Learning a Helical Surface One Replacement at a Time

The target is a DUF4231 domain-containing protein, and the binder is an 87-residue miniprotein.

Target sequence: MKWGIRNKKKQLNKFENKKVNISDDKKKKQQDKLLKLYKQRKEANWYAANALIAAAITIPIGALMTTSYNNTIAKAGEALITSSGLAAATAGAYAGQSISLKNEQKRLQARYGHSLDESNMKYHPLKGTISYGQKGK

Starting binder sequence: SKEEIQRLYDKIAPLSFRAQGYPARIIGLLFRYLRVAATARSDADMEELKRINDQINATTKDLVANVAIFAQTLDQLGQAQAEEAAQ

Structure prediction before any mutation:
């Protein structure tokens, strides 16, 4: 009698644990998707900033080089200006990508019914990693 | 498709970094060229100027080749974005 009751309870607990594990697994996959979008968005912002900084430094130097009587230096200056123009266009493209990824994250958060808590997150572009704050670990 | 757009962004990243590295090298070579040119008097100085000039020319060719691929890839990205927006 006592053994039979214990078996029923064990069987019921196994079913409940399996159901809970499936739900936790689904939510984890959804959070991983949100985290991927967050990382991609921050990476895009990093690339946009770098492209703008590079263009801002390179354009004035390239412009001066194009006035050189040395044809090699003048042609190099033209190439620097052209490359800087593409870098600026790329910064615009990455800014657009960042906005698109933010909107996609918002859409998925609404669909999933939960969100990524970004307040404790910091993206580390050189390592490609995310660190978390110390709040309530 | 959104997957194609992301693939093109992944392709652009290394092209963009090369587009920063070649200009930095050319600018460094330019400063060295100008420094030697300011005090050049010997045959050895003139040989050094020629060597630096050849390096600037070679690096400029590499930059131009990279710029061509980069511009083509940005054009492909623009086309993919327009196609996605039309859907």
């Amino acid at each position: 009698m006592k053994w039979g009751i214990r078996n029923k309870k064990k069987q019921l607990n196994k079913f409940e644990n399996k159901k809970v594990n499936i739900s936790d697994d689904k939510k984890k996959k959804q959070q991983d998707k949100l985290l991927k979008l967050y990382k991609q968005r921050k990476e895009a912002n990093w690339y946009a900033a770098n492209a703008l900084i590079a263009a801002a430094i390179t354009i004035p130097i390239g412009a001066l080089m194009t006035t050189s009587y040395n044809n090699t230096i003048a042609k190099a200056g033209e190439a620097l200006i052209t490359s800087s123009g593409l870098a600026a266009a790329t910064a615009g493209a990455y800014a657009g990508q960042s906005i698109s990824l933010k909107n996609e994250q918002k859409r998925l958060q609404a669909r999933y019914g939960h969100s990524l808590d970004e307040s404790n997150m910091k993206y580390h572009p050189l390592k490609g990693t995310i660190s978390y704050g110390q709040k309530g670990k | 498709s959104k997957e194609e757009i992301q693939r093109l962004y992944d392709k652009i990243a290394p092209l963009s970094f090369r587009a920063q590295g070649y200009p930095a090298r050319i600018i460094g070579l330019l400063f060295r060229y100008l420094r030697v040119a300011a005090t050049a008097r010997s045959d050895a100085d003139m040989e050094e100027l020629k060597r630096i000039n050849d390096q600037i020319n070679a690096t400029t060719k590499d930059l131009v080749a990279n710029v061509a691929i980069f511009a083509q890839t940005l054009d492909q990205l623009g086309q993919a974005q327009a196609e996605e927006a039309a859907q």

Everything here is computed, not measured: the structures are predicted, and each variant was judged by how a structure prediction model rated its interface, with no assay behind it.

The first round made three replacements in the binder, Leu30Phe/Asn53Asp/Phe70Tyr. Leu30, on the first helix, packed against the target's Met65 and Ile73. Asn53, on the second helix, hydrogen-bonded to the target's Asn70 and Thr72, and Phe70, further along that helix, lay against Leu86 and Thr90. Predicted affinity for the Leu30Phe/Asn53Asp/Phe70Tyr variant went up, and all three replacements were carried forward. Phe30 now also reached the target's Ile61 and Leu64, Asp53 kept the contacts of Asn53, and Tyr70 held Leu86 while hydrogen-bonding to Thr90. The larger aromatic ring at 30 probably helped by covering more of a greasy patch, though the three changes were not separated.

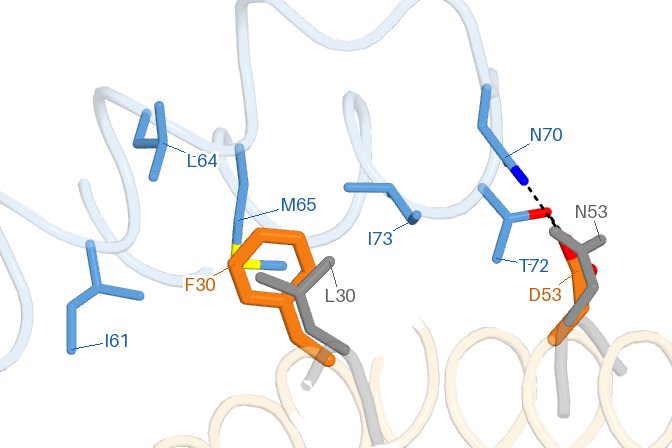
Leu30Phe and Asn53Asp, with the old side chains in gray, the new ones in orange and the target's Ile61, Leu64, Met65, Asn70, Thr72 and Ile73 in blue. In every panel, a dashed line is a polar contact in that particular model; some don't hold up in repeat predictions, and the text doesn't count them.

Next came Pro23Glu, on the first helix. Pro23 touched only the target's Leu80. The Pro23Glu variant was built from the current lead, and toward the target it was predicted to be the stronger binder, so Glu23 was kept. It lay against the target's Thr58 as well as Leu80 and hydrogen-bonded to Ser83. Nearby, the binder's Phe17 gained contact with the target's Trp46 and Tyr47. A longer side chain that can reach more of the surface is the likely reason.

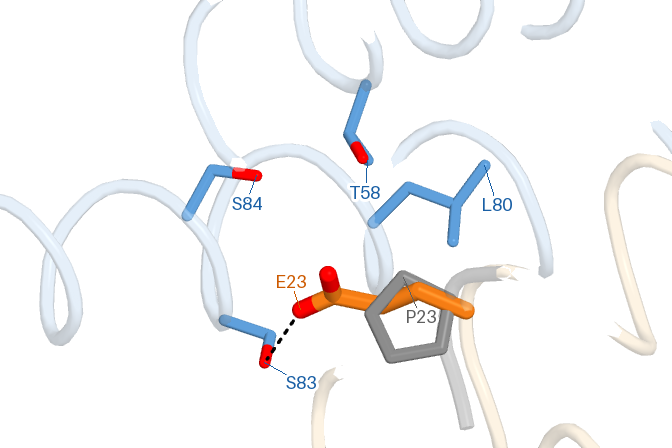
Pro23Glu beside the target's Thr58, Leu80, Ser83 and Ser84.

The third round combined Glu23Arg/Ala38Lys/Asn57Glu. Glu23 had the contacts just described, Ala38 touched nothing on the target, and Asn57 only grazed Thr72. The predicted affinity conferred by Glu23Arg/Ala38Lys/Asn57Glu trailed that of the current lead, which stayed as it was. Arg23 kept its neighbors and the hydrogen bond to Ser83, but elsewhere the binder lost backbone hydrogen bonds from Tyr9 and Ala13 to the target's Tyr94, and one from Gln20 to Asn50. Those losses may account for the drop, but which replacement caused them is unclear.

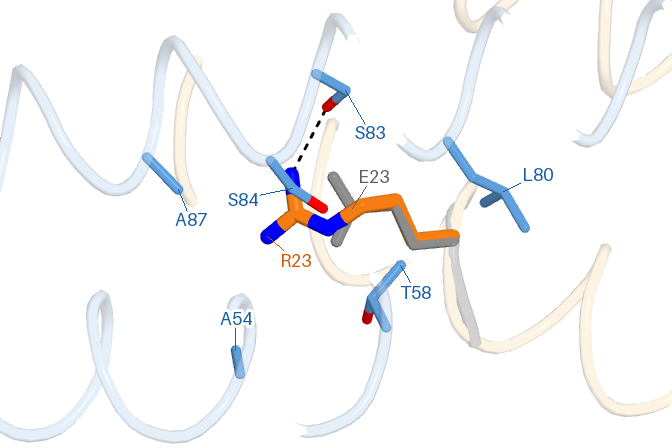
Glu23Arg with the target's Ala54, Thr58, Leu80, Ser83, Ser84 and Ala87.

Ile12Phe was a single replacement near the start of the first helix, where Ile12 rested on the target's Tyr94. Predicted affinity for the Ile12Phe variant went down, and Ile12 stayed. Phe12 touched Tyr94 and Thr90 too, so its own contacts do not explain the result. The binder's Leu74 did lose its contact with the target's Leu86, which hints that the bulkier ring disturbed the fit nearby.

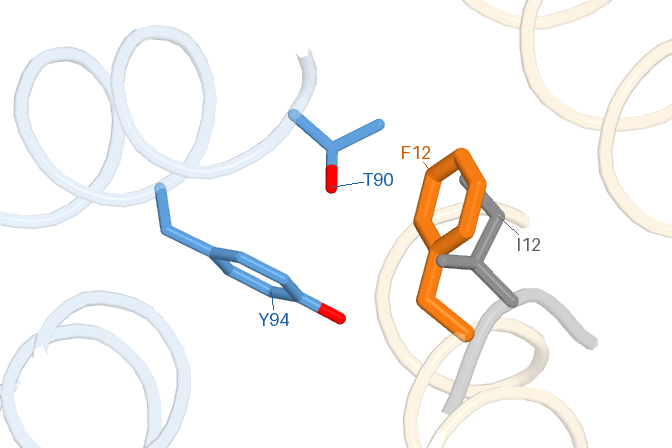
Ile12Phe next to the target's Thr90 and Tyr94.

Phe31Arg, also tested alone, changed a first-helix residue that packed against the target's Ile61. The Phe31Arg variant was built from the current lead, and toward the target it was predicted to be neither stronger nor weaker. The lead kept Phe31. Arg31 made no lasting contact with the target, so the touch on Ile61 was probably worth little.

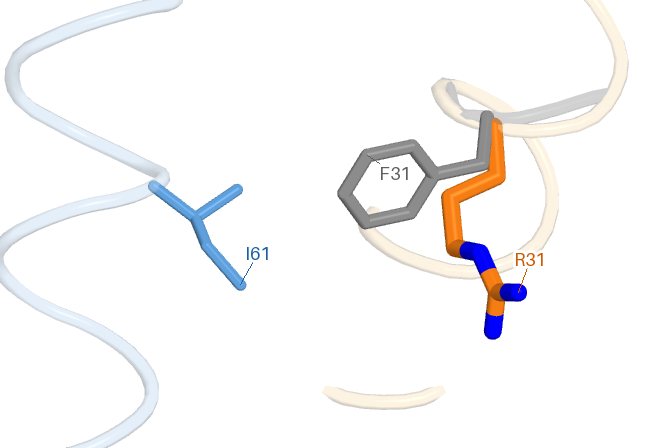
Phe31Arg near the target's Ile61.

The following round joined Glu23Asn/Phe30Met/Thr60Phe. Glu23 sat by the target's Thr58, Leu80 and Ser83; Phe30 filled the patch formed by Ile61, Leu64, Met65 and Ile73; and Thr60, on the second helix, lay against Ala76. The predicted affinity conferred by Glu23Asn/Phe30Met/Thr60Phe trailed that of the current lead by a wide margin, and none of the three was kept. Asn23 lost Thr58, and Met30 lost Ile61 and Leu64, while Phe60 gained Lys75 and Ala79. The smaller hydrophobic footprint at 30 is one plausible cause, but the round cannot assign the blame.

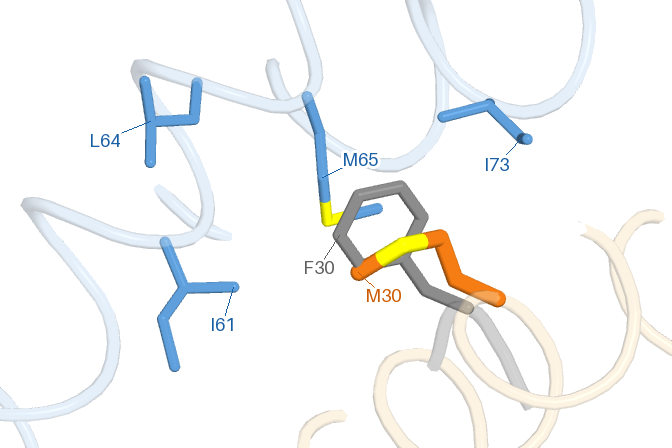
Phe30Met with the target's Ile61, Leu64, Met65 and Ile73.

Tyr9Phe/Ala13Pro/Val67Asn came next. Tyr9's side chain hydrogen-bonded to the backbone of the target's Ala93 and packed against Ala93, Tyr94 and Gln97. Ala13 touched Tyr47 and made a backbone hydrogen bond to Tyr94, and Val67, on the second helix, lay against Ser83 and Leu86. Predicted affinity for the Tyr9Phe/Ala13Pro/Val67Asn variant went up, and all three replacements joined the lead. Phe9 kept its packing but gave up the side-chain hydrogen bond, and Pro13 kept Tyr47 but not the bond to Tyr94. Asn67 gained a hydrogen bond to the backbone of the target's Ala79 and a contact with Thr82. That polar gain may have outweighed the two losses, though the round does not isolate it.

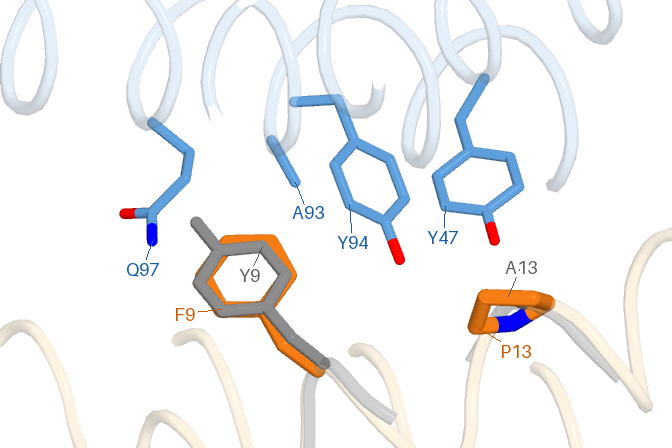
Tyr9Phe and Ala13Pro against the target's Tyr47, Ala93, Tyr94 and Gln97.

Gln6Glu/Glu23Asp/Tyr70His was tried next. Gln6 made only a slight contact with the target's Gln97, Glu23 held Thr58, Leu80 and Ser83, and Tyr70 packed on Leu86 and hydrogen-bonded to Thr90. The Gln6Glu/Glu23Asp/Tyr70His variant was built from the current lead, and toward the target it was predicted to be much the weaker binder. It was set aside. The model could not place it reliably, so there are no new contacts to read and no sound way to pick a culprit.

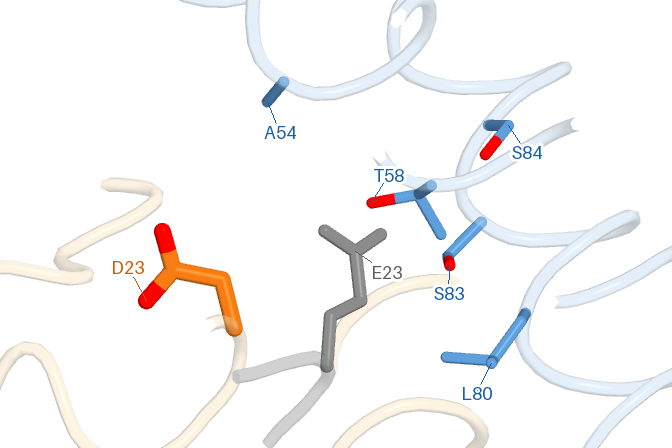
Glu23Asp, with the variant laid onto the earlier design's pose, near the target's Ala54, Thr58, Leu80, Ser83 and Ser84.

Pro13Gly/Ala19Gly/Phe30Asp changed three first-helix positions. Pro13 packed against the target's Tyr47, Ala19 lightly met Ser83, and Phe30 sat among Ile61, Leu64, Met65 and Ile73. The predicted affinity conferred by Pro13Gly/Ala19Gly/Phe30Asp trailed far behind that of the current lead, which was unchanged. Again the model found no dependable placement. A negative charge facing a hydrophobic patch at 30 is a natural suspect, but the two glycines came with it.

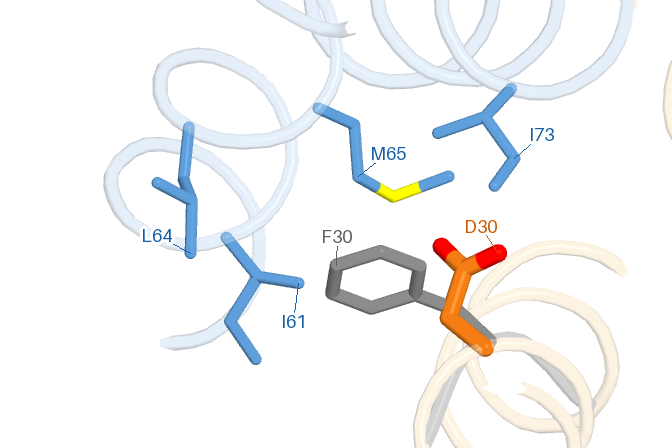
Phe30Asp, with the variant laid onto the earlier design's pose, near the target's Ile61, Leu64, Met65 and Ile73.

Phe9Tyr/Ile26Phe/Leu74Gly revisited position 9. Phe9 packed against the target's Ala93, Tyr94 and Gln97, Ile26 against Leu80, and Leu74, late in the second helix, against Leu86. Predicted affinity for the Phe9Tyr/Ile26Phe/Leu74Gly variant went down, and the lead kept its residues. Tyr9 regained the side-chain hydrogen bond to the backbone of Ala93, Phe26 touched Ala76 instead of Leu80, and Gly74 touched nothing. Glycine has no side chain to cover Leu86, which may be part of the cost.

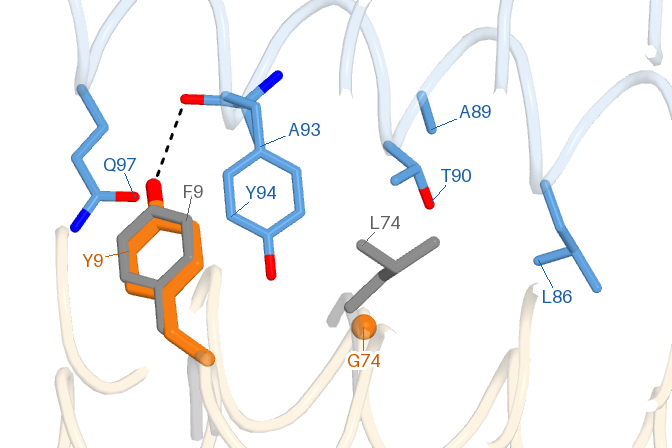
Phe9Tyr and Leu74Gly with the target's Leu86, Ala89, Thr90, Ala93, Tyr94 and Gln97.

Phe9Tyr returned in Phe9Tyr/Arg41Asp/Tyr70His. Phe9 and Tyr70 had the contacts already described, and Arg41, in a loop, had none. The Phe9Tyr/Arg41Asp/Tyr70His variant was built from the current lead, and toward the target it was predicted to be neither stronger nor weaker, so nothing was carried forward. Tyr9 again bonded to the backbone of Ala93, and His70 kept both Leu86 and the hydrogen bond to Thr90. Since histidine, like tyrosine, is both aromatic and polar, that similarity probably explains how it filled the same role.

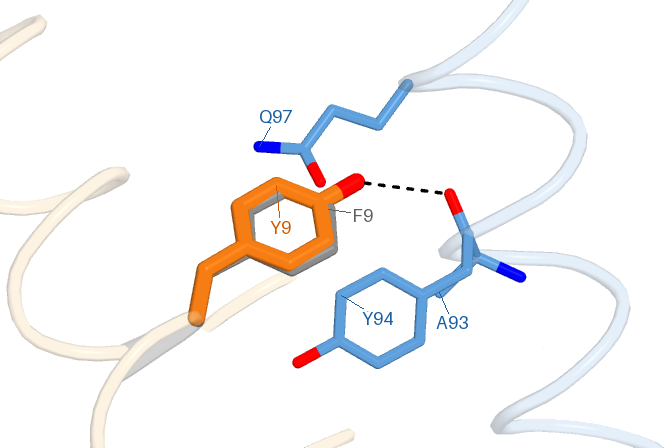
Phe9Tyr beside the target's Ala93, Tyr94 and Gln97.

Glu23His/Leu63Tyr/Val64Ile spanned both helices. Glu23 held the target's Thr58, Leu80 and Ser83, Leu63 lay on Ala79 and Leu80, and Val64 only brushed Ala79. The predicted affinity conferred by Glu23His/Leu63Tyr/Val64Ile equaled that of the current lead, which stood. His23 lost Leu80 and Ser83 but met Ala54, while Tyr63 picked up a hydrogen bond to Ser83. One polar contact may have stood in for the other.

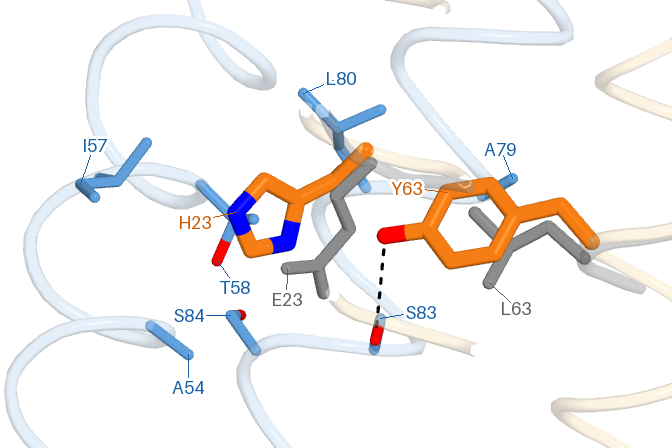
Glu23His and Leu63Tyr with the target's Ala54, Ile57, Thr58, Ala79, Leu80, Ser83 and Ser84.

Ile27Leu was a lone replacement on the first helix, where Ile27 touched the target's Thr58 and Ile61. Predicted affinity for the Ile27Leu variant stayed about the same, and Ile27 remained. Leu27 kept Ile61 but lost Thr58. The two side chains are similar in size and greasiness, which fits the small effect.

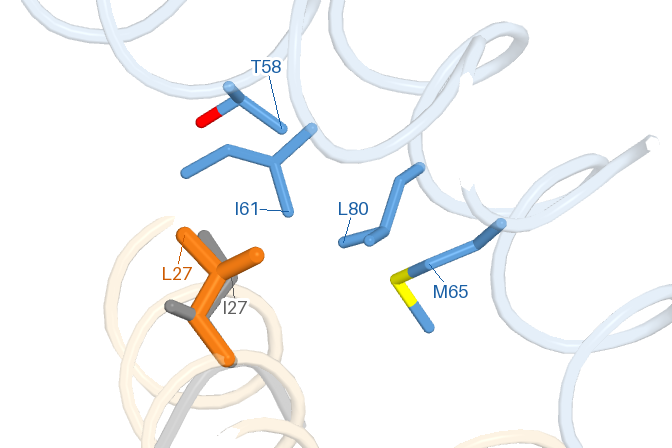
Ile27Leu near the target's Thr58, Ile61, Met65 and Leu80.

Glu23Met tested position 23 alone, replacing a side chain that packed on the target's Thr58 and Leu80 and hydrogen-bonded to Ser83. The Glu23Met variant was built from the current lead, and toward the target it was predicted to be neither stronger nor weaker. Glu23 stayed. Met23 gave up the hydrogen bond but packed against all three residues, so reach probably matters more here than charge.

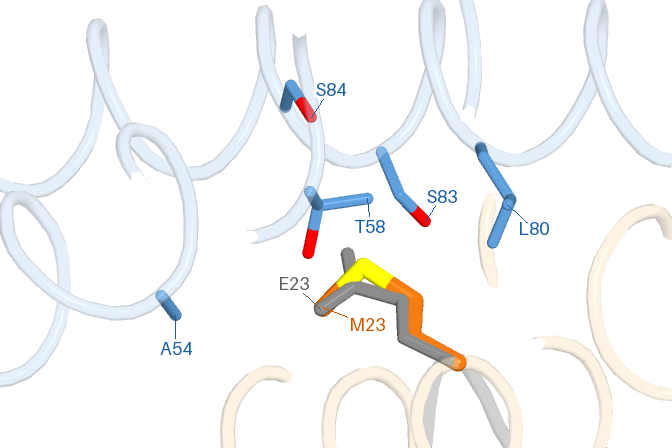
Glu23Met with the target's Ala54, Thr58, Leu80, Ser83 and Ser84.

Phe17Ile/Gln20His/Leu77Asn followed. Phe17 packed against the target's Trp46 and Tyr47, Gln20 hydrogen-bonded to Asn50 and lay on Ala54, and Leu77 lightly touched Ala93. The predicted affinity conferred by Phe17Ile/Gln20His/Leu77Asn trailed that of the current lead, and none was adopted. Ile17 and Asn77 had no lasting contact with the target, and His20 kept only Ala54. Losing an aromatic ring beside two aromatic target residues is a likely contributor, among other losses.

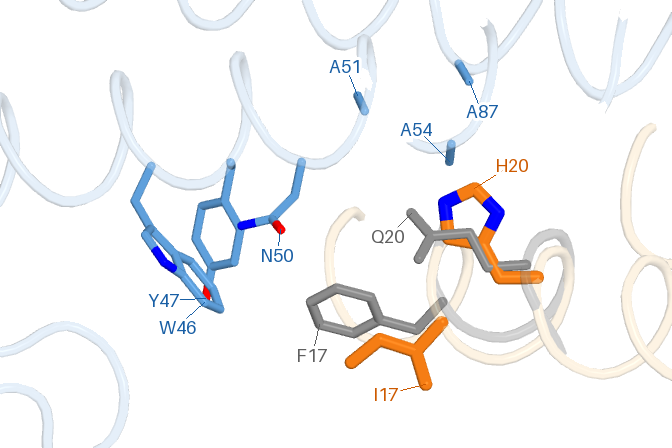
Gln20His and Phe17Ile with the target's Trp46, Tyr47, Asn50, Ala51, Ala54 and Ala87.

Phe17Met/Asp53Asn/Asn67Gln altered three contact positions. Phe17 met the target's Trp46 and Tyr47, Asp53 hydrogen-bonded to Asn70 and Thr72, and Asn67 bonded to the backbone of Ala79 while packing on Thr82, Ser83 and Leu86. Predicted affinity for the Phe17Met/Asp53Asn/Asn67Gln variant went down sharply, and the lead was unchanged. The whole binder shifted on the target: Met17 lost its contacts, Asn53 moved to Ala79 and Ser83, and Gln67 to Ala93 and Gln97. With so much moving at once, no single replacement can be blamed.

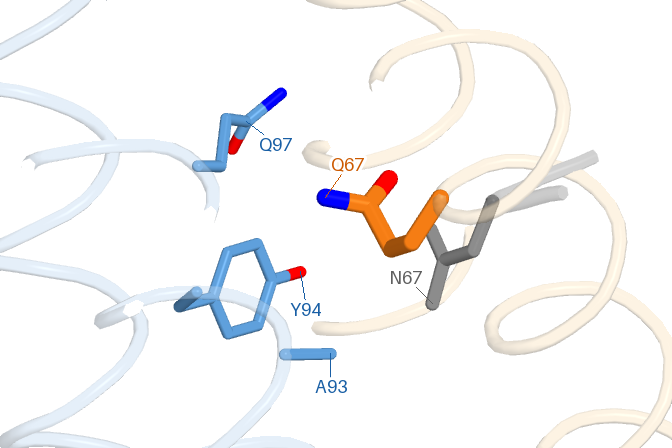
Asn67Gln, with the old binder laid onto the new pose, near the target's Ala93, Tyr94 and Gln97.

Tyr33Phe/Asn67Gln/Tyr70Phe altered three polar side chains. Tyr33 hydrogen-bonded to the target's Asn70 and packed on Ile73, Asn67 had the contacts just listed, and Tyr70 lay on Leu86 and hydrogen-bonded to Thr90. The Tyr33Phe/Asn67Gln/Tyr70Phe variant was built from the current lead, and toward the target it was predicted to be neither stronger nor weaker. It was not carried forward. Both new phenylalanines kept their packing and lost their hydrogen bonds, while Gln67 still bonded to the backbone of Ala79. The retained packing probably made up for much of what was lost.

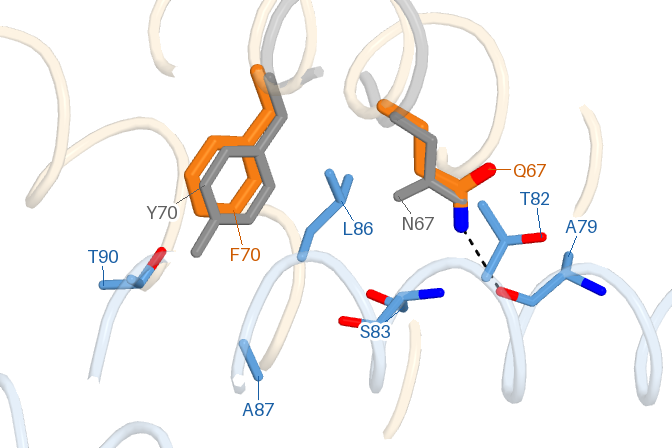
Asn67Gln and Tyr70Phe with the target's Ala79, Thr82, Ser83, Leu86, Ala87 and Thr90.

The best design overall was therefore the lead from the Tyr9Phe/Ala13Pro/Val67Asn round, which also carries Pro23Glu and Leu30Phe/Asn53Asp/Phe70Tyr. It was predicted to bind far better than the starting design.

Final binder sequence: SKEEIQRLFDKIPPLSFRAQGYEARIIGLFFRYLRVAATARSDADMEELKRIDDQINATTKDLVANNAIYAQTLDQLGQAQAEEAAQ

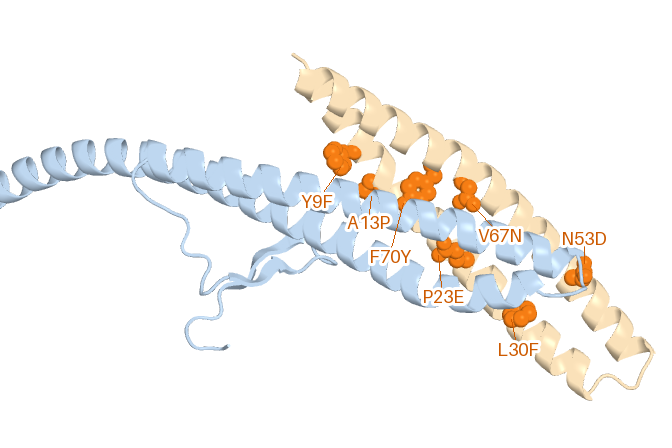
The whole final complex, with the target in pale blue, the binder in pale orange and the side chains that differ from the start as orange spheres.

What this target wants, as far as the predictions go, is a mostly hydrophobic two-helix face with a few well-placed polar contacts. On the first helix, they favor a large aromatic at 30, over the target's Ile61, Leu64, Met65 and Ile73; methionine and aspartate there both appeared in much weaker combinations. They favor phenylalanine at 17, against Trp46 and Tyr47, and isoleucine rather than phenylalanine at 12. Position 9 accepts phenylalanine or tyrosine. Position 23 suits a side chain long enough to reach Thr58, Leu80 and Ser83; glutamate improved on proline, and methionine matched it.

On the second helix, the predictions lean toward aspartate at 53, near Asn70 and Thr72, and asparagine at 67, though both arrived in combinations. Position 70 wants a ring over Leu86, with its hydrogen bond to Thr90 apparently optional, and leucine at 74 covers Leu86 as well. The things to avoid are charge at 30, loss of the ring at 17 and, more tentatively, glycine at 13 or 74. Positions 27 and 31 look forgiving: leucine at 27 and even arginine at 31 made little predicted difference.